# A nanobody on the acidic helical face of a DUF3343 protein

A glutamate near the start of a helix marked this site on the target, a DUF3343 domain-containing protein from *Veillonella*. Although charged, it lay against the aromatic rings of the starting nanobody's framework. Nothing was measured in a laboratory: every structure and outcome below was computed.

Target sequence, possibly a single domain: YYKSVRYYGFYCRRKFSEIIMDIVILFTSYYFADKTDKILTKEGLDFKLIPVPTEISDACGLAIRIKPELLTSVQQIMEENRISSSHIYYYEKGKKPILYK

Starting nanobody: QVQLQESGGGLVQPGGSLRLSCAASGSFRRINTMGWYRQAPGKQREQVATINSRGKTNYADSVKGRFTISRDNAKNTVYLQMNSLKPEDTAVYYCNAVAKTLSGRYVSSWGQGTQVTVSS

Numbering runs sequentially along each chain, not by an antibody scheme. That glutamate was the target's Glu69, which met the binder's Tyr37, Asn96 and Trp110. The binder's CDR1 and CDR2 loops followed the same helix through Thr72, Ser73, Gln76, Glu79 and Glu80, while CDR3 reached across to Glu43, Gly44 and Leu45.

Each candidate was made from, and compared with, the reference, meaning the best design so far. Edited residues always belong to the binder, and the residues they touched belong to the target.

## The edges of CDR3 and CDR2

The first candidate changed glycine 104 to histidine and serine 108 to tryptophan, both in CDR3. Gly104 had grazed Glu43, and Ser108 had brushed Glu69 and Leu70. Predicted binding was far weaker, with no reliable pose. Light contact need not mean spare room, and either ring may have crowded the interface.

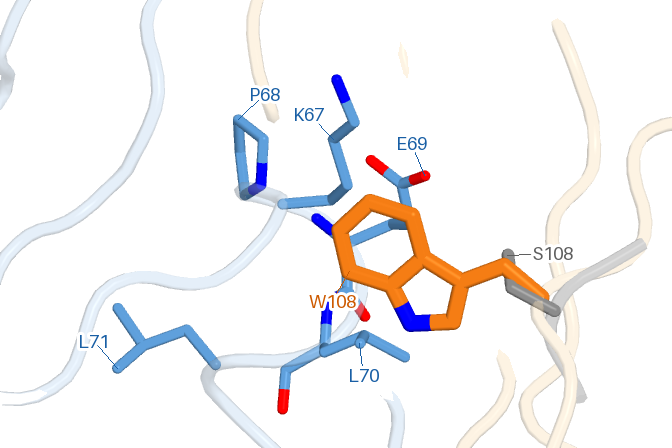
Serine 108 to tryptophan, laid onto the reference pose near Glu69 and Leu70, with the old side chain gray, the new one orange and target residues blue. The close-ups each come from a single predicted structure, whose polar contacts are dashed; the text follows the consensus of the predictions, so the two can differ.

Next, arginine 54 to serine in CDR2 accompanied serine 108 to leucine. Arg54 had formed a salt bridge with Glu80, while Ser108 skimmed Glu69 and Leu70. This candidate was predicted to bind much more weakly and could not be placed with confidence. Lost charge pairing or added bulk could have been responsible.

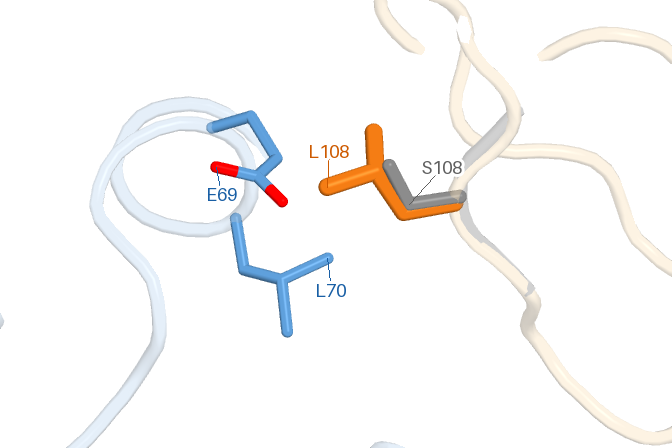
Serine 108 to leucine, overlaid on the reference pose beside Glu69 and Leu70.

Threonine 50 to asparagine in CDR2 was paired with arginine 105 to asparagine in CDR3. Thr50 had packed against and hydrogen-bonded to Thr72, and Arg105 had rested on Gly44. The pair was predicted to bind more weakly. Both asparagines preserved those contacts, which left the decline unexplained.

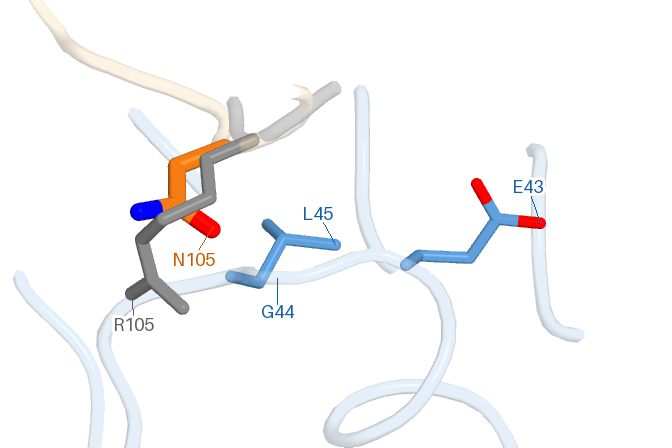
Arginine 105 to asparagine beside Glu43, Gly44 and Leu45.

## Along the helix from Glu69 to Glu80

Threonine 33 to valine in CDR1 came with valine 98 to methionine in CDR3. Thr33 had lain against Thr72 and hydrogen-bonded to Ser73, and Val98 had pressed on Leu70. Much weaker binding was predicted, and no dependable pose emerged. Valine lacks threonine's hydroxyl, and methionine may have been too long for its space.

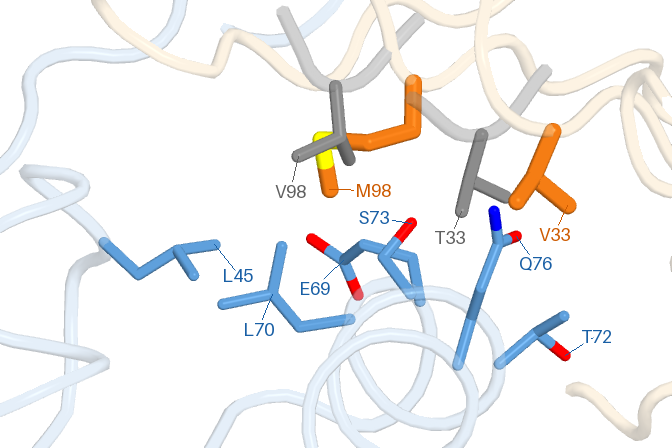
Threonine 33 to valine and valine 98 to methionine near Leu70, Thr72 and Ser73.

Another candidate took asparagine 96 to aspartate and arginine 105 to phenylalanine. These CDR3 residues had touched Glu69 and Gly44, respectively. It was predicted to bind far more weakly, and its placement was uncertain. Aspartate would bring a negative charge against Glu69, a plausible but untested cause.

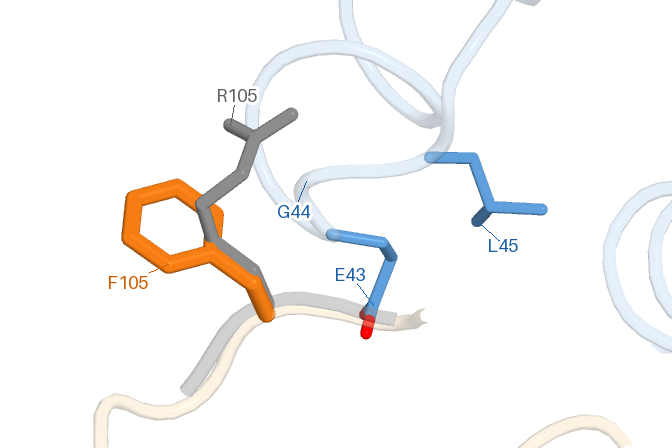
Arginine 105 to phenylalanine, superimposed on the reference pose near Glu43, Gly44 and Leu45.

Serine 53 to arginine in CDR2 was combined with serine 108 to asparagine. Ser53 had hydrogen-bonded to Gln76, while Ser108 lay at the fringe of Glu69 and Leu70. Predicted binding weakened sharply, leaving no trustworthy pose. Both edits enlarged a serine, and either may have fitted poorly against the helix.

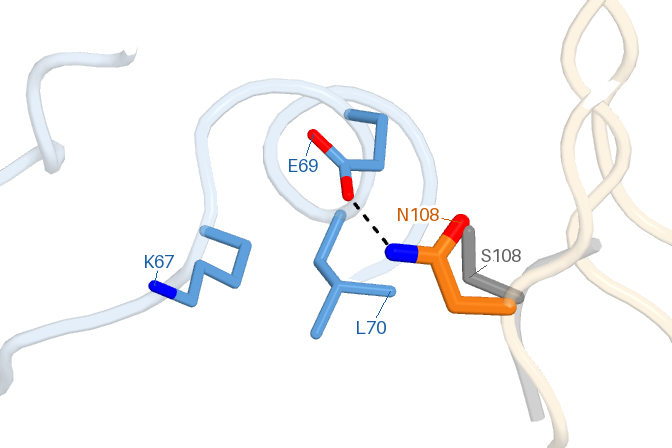
Serine 108 to asparagine near Lys67, Glu69 and Leu70.

Arginine 54 to isoleucine and glycine 104 to lysine altered the salt-bridge partner of Glu80 and a marginal neighbor of Glu43. The candidate was predicted to bind about as tightly as the reference, which was retained. Ile54 only grazed Gln76, and Lys104 only grazed Glu43 and Gly44. The bridge therefore seemed dispensable, unless the lysine compensated, which shifted suspicion for the earlier losses toward position 108.

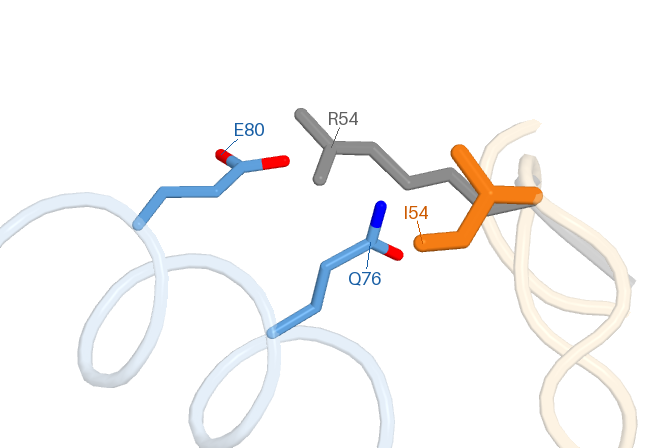
Arginine 54 to isoleucine beside Gln76 and Glu80.

Threonine 33 to valine returned, now with asparagine 52 to glutamine in CDR2. Thr33 had engaged Thr72 and Ser73, and Asn52 had packed on Gln76. The prediction was for weaker binding. Val33 kept its packing but lost the hydrogen bond, Gln52 moved onto Thr72, and the binder's Thr50 lost hold of that residue. The longer glutamine may have displaced its neighbor, and new hydrogen bonds elsewhere apparently did not make up for it.

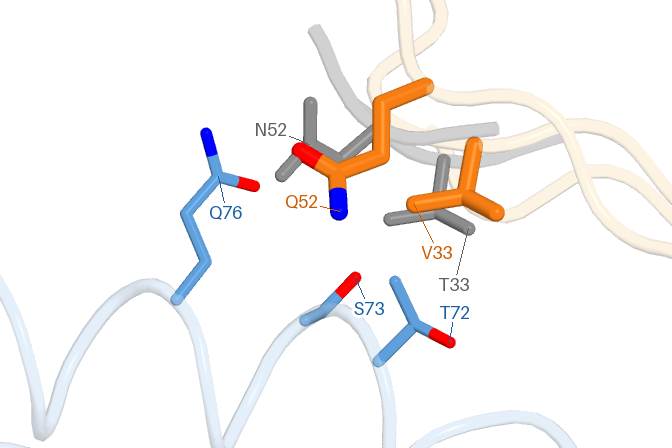
Threonine 33 to valine and asparagine 52 to glutamine along Thr72, Ser73 and Gln76.

## Glu43 to Leu45 and the neighboring helix

In CDR3, lysine 100 to arginine was joined by tyrosine 106 to leucine. Lys100 had formed a salt bridge with Glu43. Tyr106 had covered Glu43 and Leu45, with a backbone hydrogen bond to Gly44. This candidate was predicted to bind more tightly and became the reference. Arg100 kept the bridge, Leu106 packed on Leu45 alone, and the binder's Ser53 gained a backbone hydrogen bond to Gln76. Arginine's broad charged group may have suited the glutamate, or leucine the hydrophobic patch; the two effects were not separated.

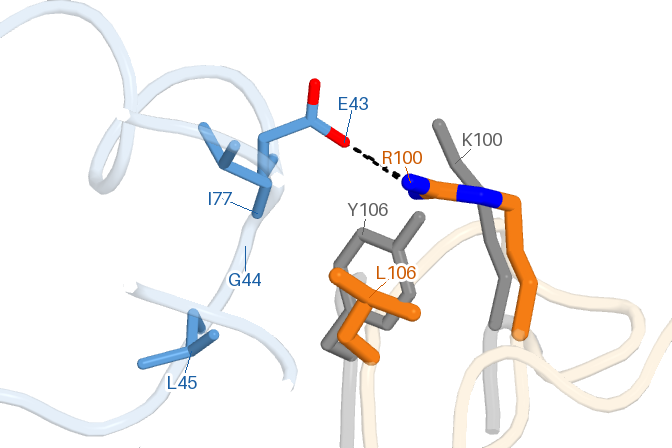
Lysine 100 to arginine and tyrosine 106 to leucine near Glu43, Gly44 and Leu45.

On that new reference, tyrosine 59 to aspartate in CDR2 was tested with leucine 106 to serine. Tyr59 had made a backbone hydrogen bond to Lys101, and Leu106 had lain on Leu45. Binding was predicted to weaken. The pose shifted and Asp59 had no steady partner, although Ser106 still touched Leu45 and hydrogen-bonded to the backbone of Glu43 and Gly44. These polar gains may have been a poor trade for leucine's hydrophobic surface.

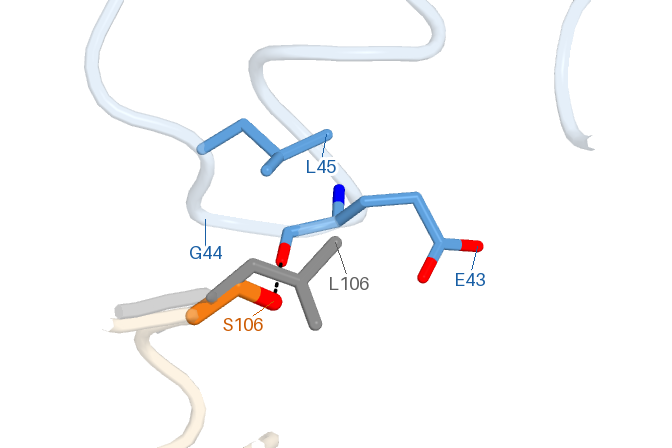
Leucine 106 to serine near Glu43, Gly44 and Leu45, with the old binder laid onto the new pose.

Threonine 33 to phenylalanine and lysine 56 to leucine came next. Thr33 had contacted Thr72 and Ser73, while Lys56 in CDR2 had paired with Glu79. The candidate was predicted to bind far more weakly, with no settled pose. A ring in a threonine's space and the loss of a salt bridge were both credible causes.

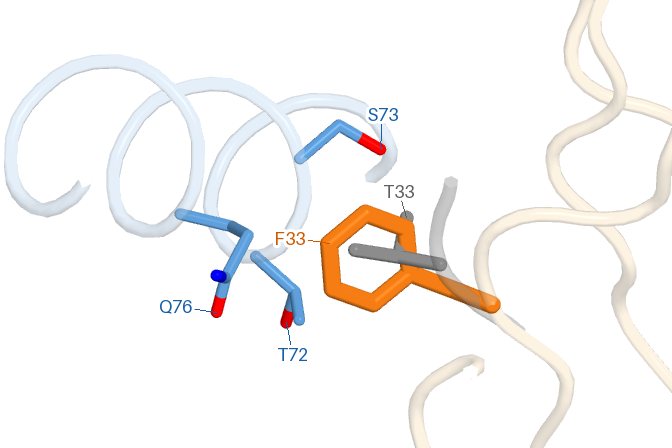
Threonine 33 to phenylalanine beside Thr72, Ser73 and Gln76.

Asparagine 96 to leucine was coupled with leucine 106 to tyrosine, restoring the starting residue there. Asn96 had packed on Glu69, and Leu106 on Leu45. Predicted binding fell steeply. Leu96 still met Glu69 and Tyr106 covered Glu43 and Leu45, but the binder's Ser53 lost its backbone bond to Gln76. A nonpolar leucine may have shielded Glu69 from water without offering it a polar partner, though the reversion could also have contributed.

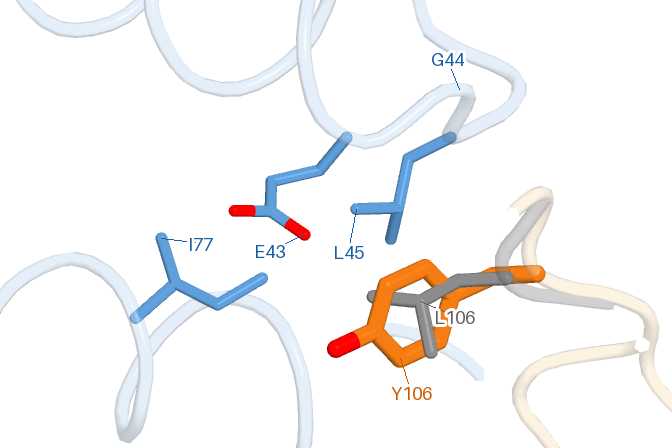
Leucine 106 to tyrosine near Glu43, Gly44 and Leu45.

Threonine 33 to tryptophan was tried with arginine 105 to aspartate. Thr33 had sat against Thr72 and Ser73, while Arg105 now only brushed Glu43 and Gly44. Far weaker binding was predicted, and the binder's position was unresolved. Tryptophan was probably too bulky, and aspartate may have been repelled by Glu43.

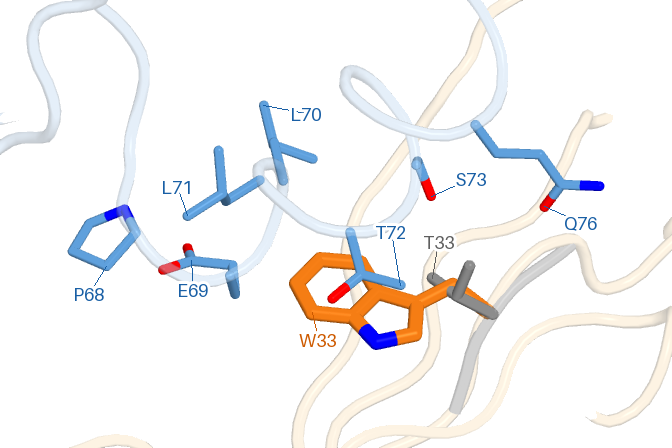
Threonine 33 to tryptophan, overlaid on the reference pose near Thr72, Ser73 and Gln76.

## Around Glu43, Glu79 and Ser73

Lysine 56 to leucine and arginine 100 to leucine replaced the salt-bridge partners of Glu79 and Glu43. The candidate was predicted to bind much more weakly. Neither leucine held a steady contact, and the binder's Asn32 and Ser53 each lost a hydrogen bond to the helix. At least one of these charge pairs probably helped to anchor the binder.

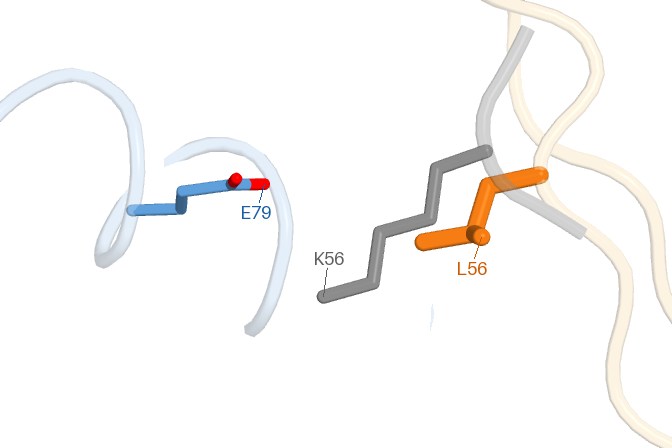
Lysine 56 to leucine opposite Glu79.

Glycine 104 to asparagine and arginine 105 to asparagine changed adjacent CDR3 residues. Both had lightly touched Glu43, and Arg105 had also skimmed Gly44. Tighter binding was predicted, and both edits were carried into the new reference. Asn104 remained peripheral, Asn105 packed on Gly44, and the binder's Arg100 added a hydrogen bond to the backbone of Glu43. The pair may have settled the loop. Asn105 had also appeared in a weaker candidate, which suggested that position 50 was at fault there.

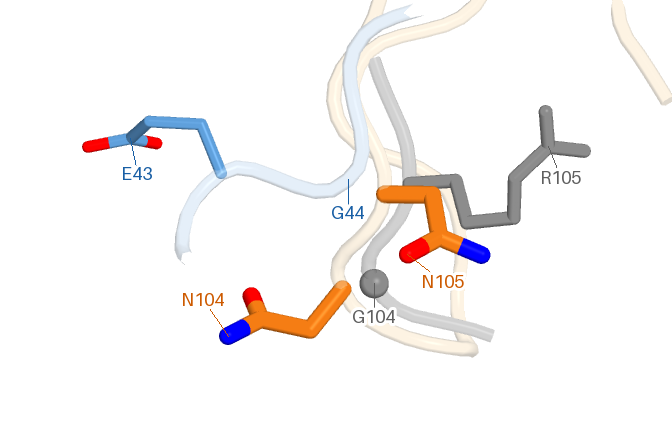
Glycine 104 to asparagine and arginine 105 to asparagine beside Glu43 and Gly44.

Lysine 56 to glutamate went with serine 108 to alanine. Lys56 had bridged to Glu79, and Ser108 had grazed Glu69 and Leu70. This combination was predicted to bind more weakly. Ala108 kept the same light touch, whereas Glu56 lay close to the like-charged Glu79. Repulsion was the likelier cause, perhaps softened by a new salt bridge from the binder's Arg54 to Glu79.

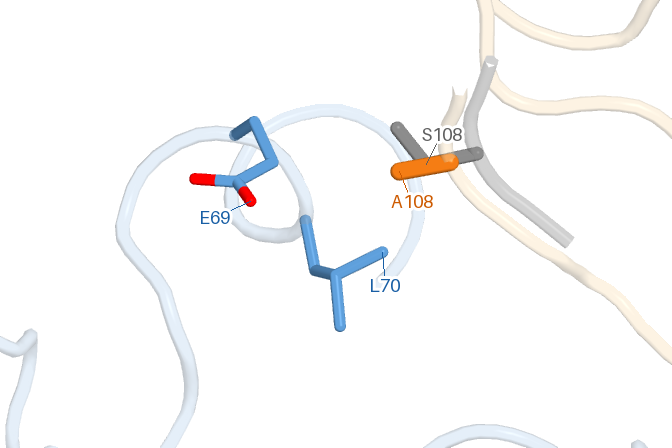
Serine 108 to alanine beside Glu69 and Leu70.

Threonine 33 to aspartate was paired with arginine 100 to lysine. Thr33 had engaged Thr72 and Ser73, and Arg100 had held both the side chain and backbone of Glu43. Predicted binding was far weaker. Yet Lys100 kept those interactions and Asp33 added contacts with Ser73, so the contacts did not explain the loss. Partly burying a carboxylate on an acidic face may have been costly.

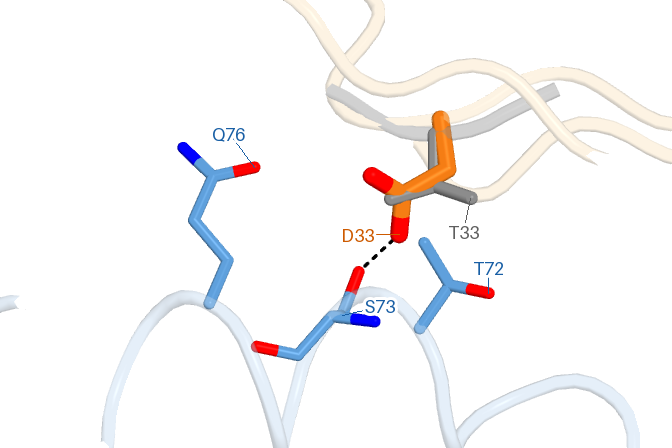
Threonine 33 to aspartate near Thr72, Ser73 and Gln76.

## What the target wanted from a binder

The best design carried lysine 100 to arginine, glycine 104 to asparagine, arginine 105 to asparagine and tyrosine 106 to leucine. It was predicted to bind more tightly than the starting nanobody, with a confidently modelled interface.

Final nanobody: QVQLQESGGGLVQPGGSLRLSCAASGSFRRINTMGWYRQAPGKQREQVATINSRGKTNYADSVKGRFTISRDNAKNTVYLQMNSLKPEDTAVYYCNAVARTLSNNLVSSWGQGTQVTVSS

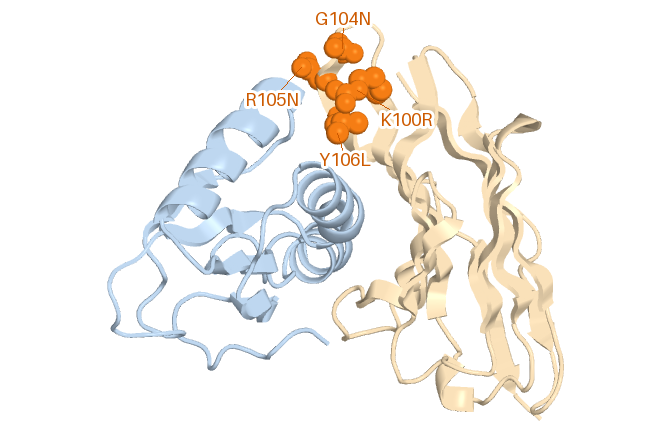
The final complex, with the target pale blue, the binder pale orange and the side chains that differ from the start as orange spheres.

Because edits came in pairs, preferences at single positions remained inferences. Along the target's helix, the predictions favored keeping the binder's compact residues: Thr33 and Thr50 against Thr72, Asn52 and Ser53 at Gln76, Val98 on Leu70, and a small side chain at 108. They favored the neutral, polar Asn96 beside Glu69, where the framework's Tyr37 and Trp110 also packed.

Toward the ends of the site, they favored positive charge, with Arg100 facing the target's Glu43 and Lys56 facing Glu79; the bridge from Arg54 to Glu80 appeared less important. The preferred CDR3 combined asparagines at 104 and 105 with Leu106 on the target's Leu45. The predictions argued against bulk at binder positions 33 and 108, against replacing Thr33 or Asn96 with either acidic or nonpolar residues, and against negative charge next to the target's glutamates.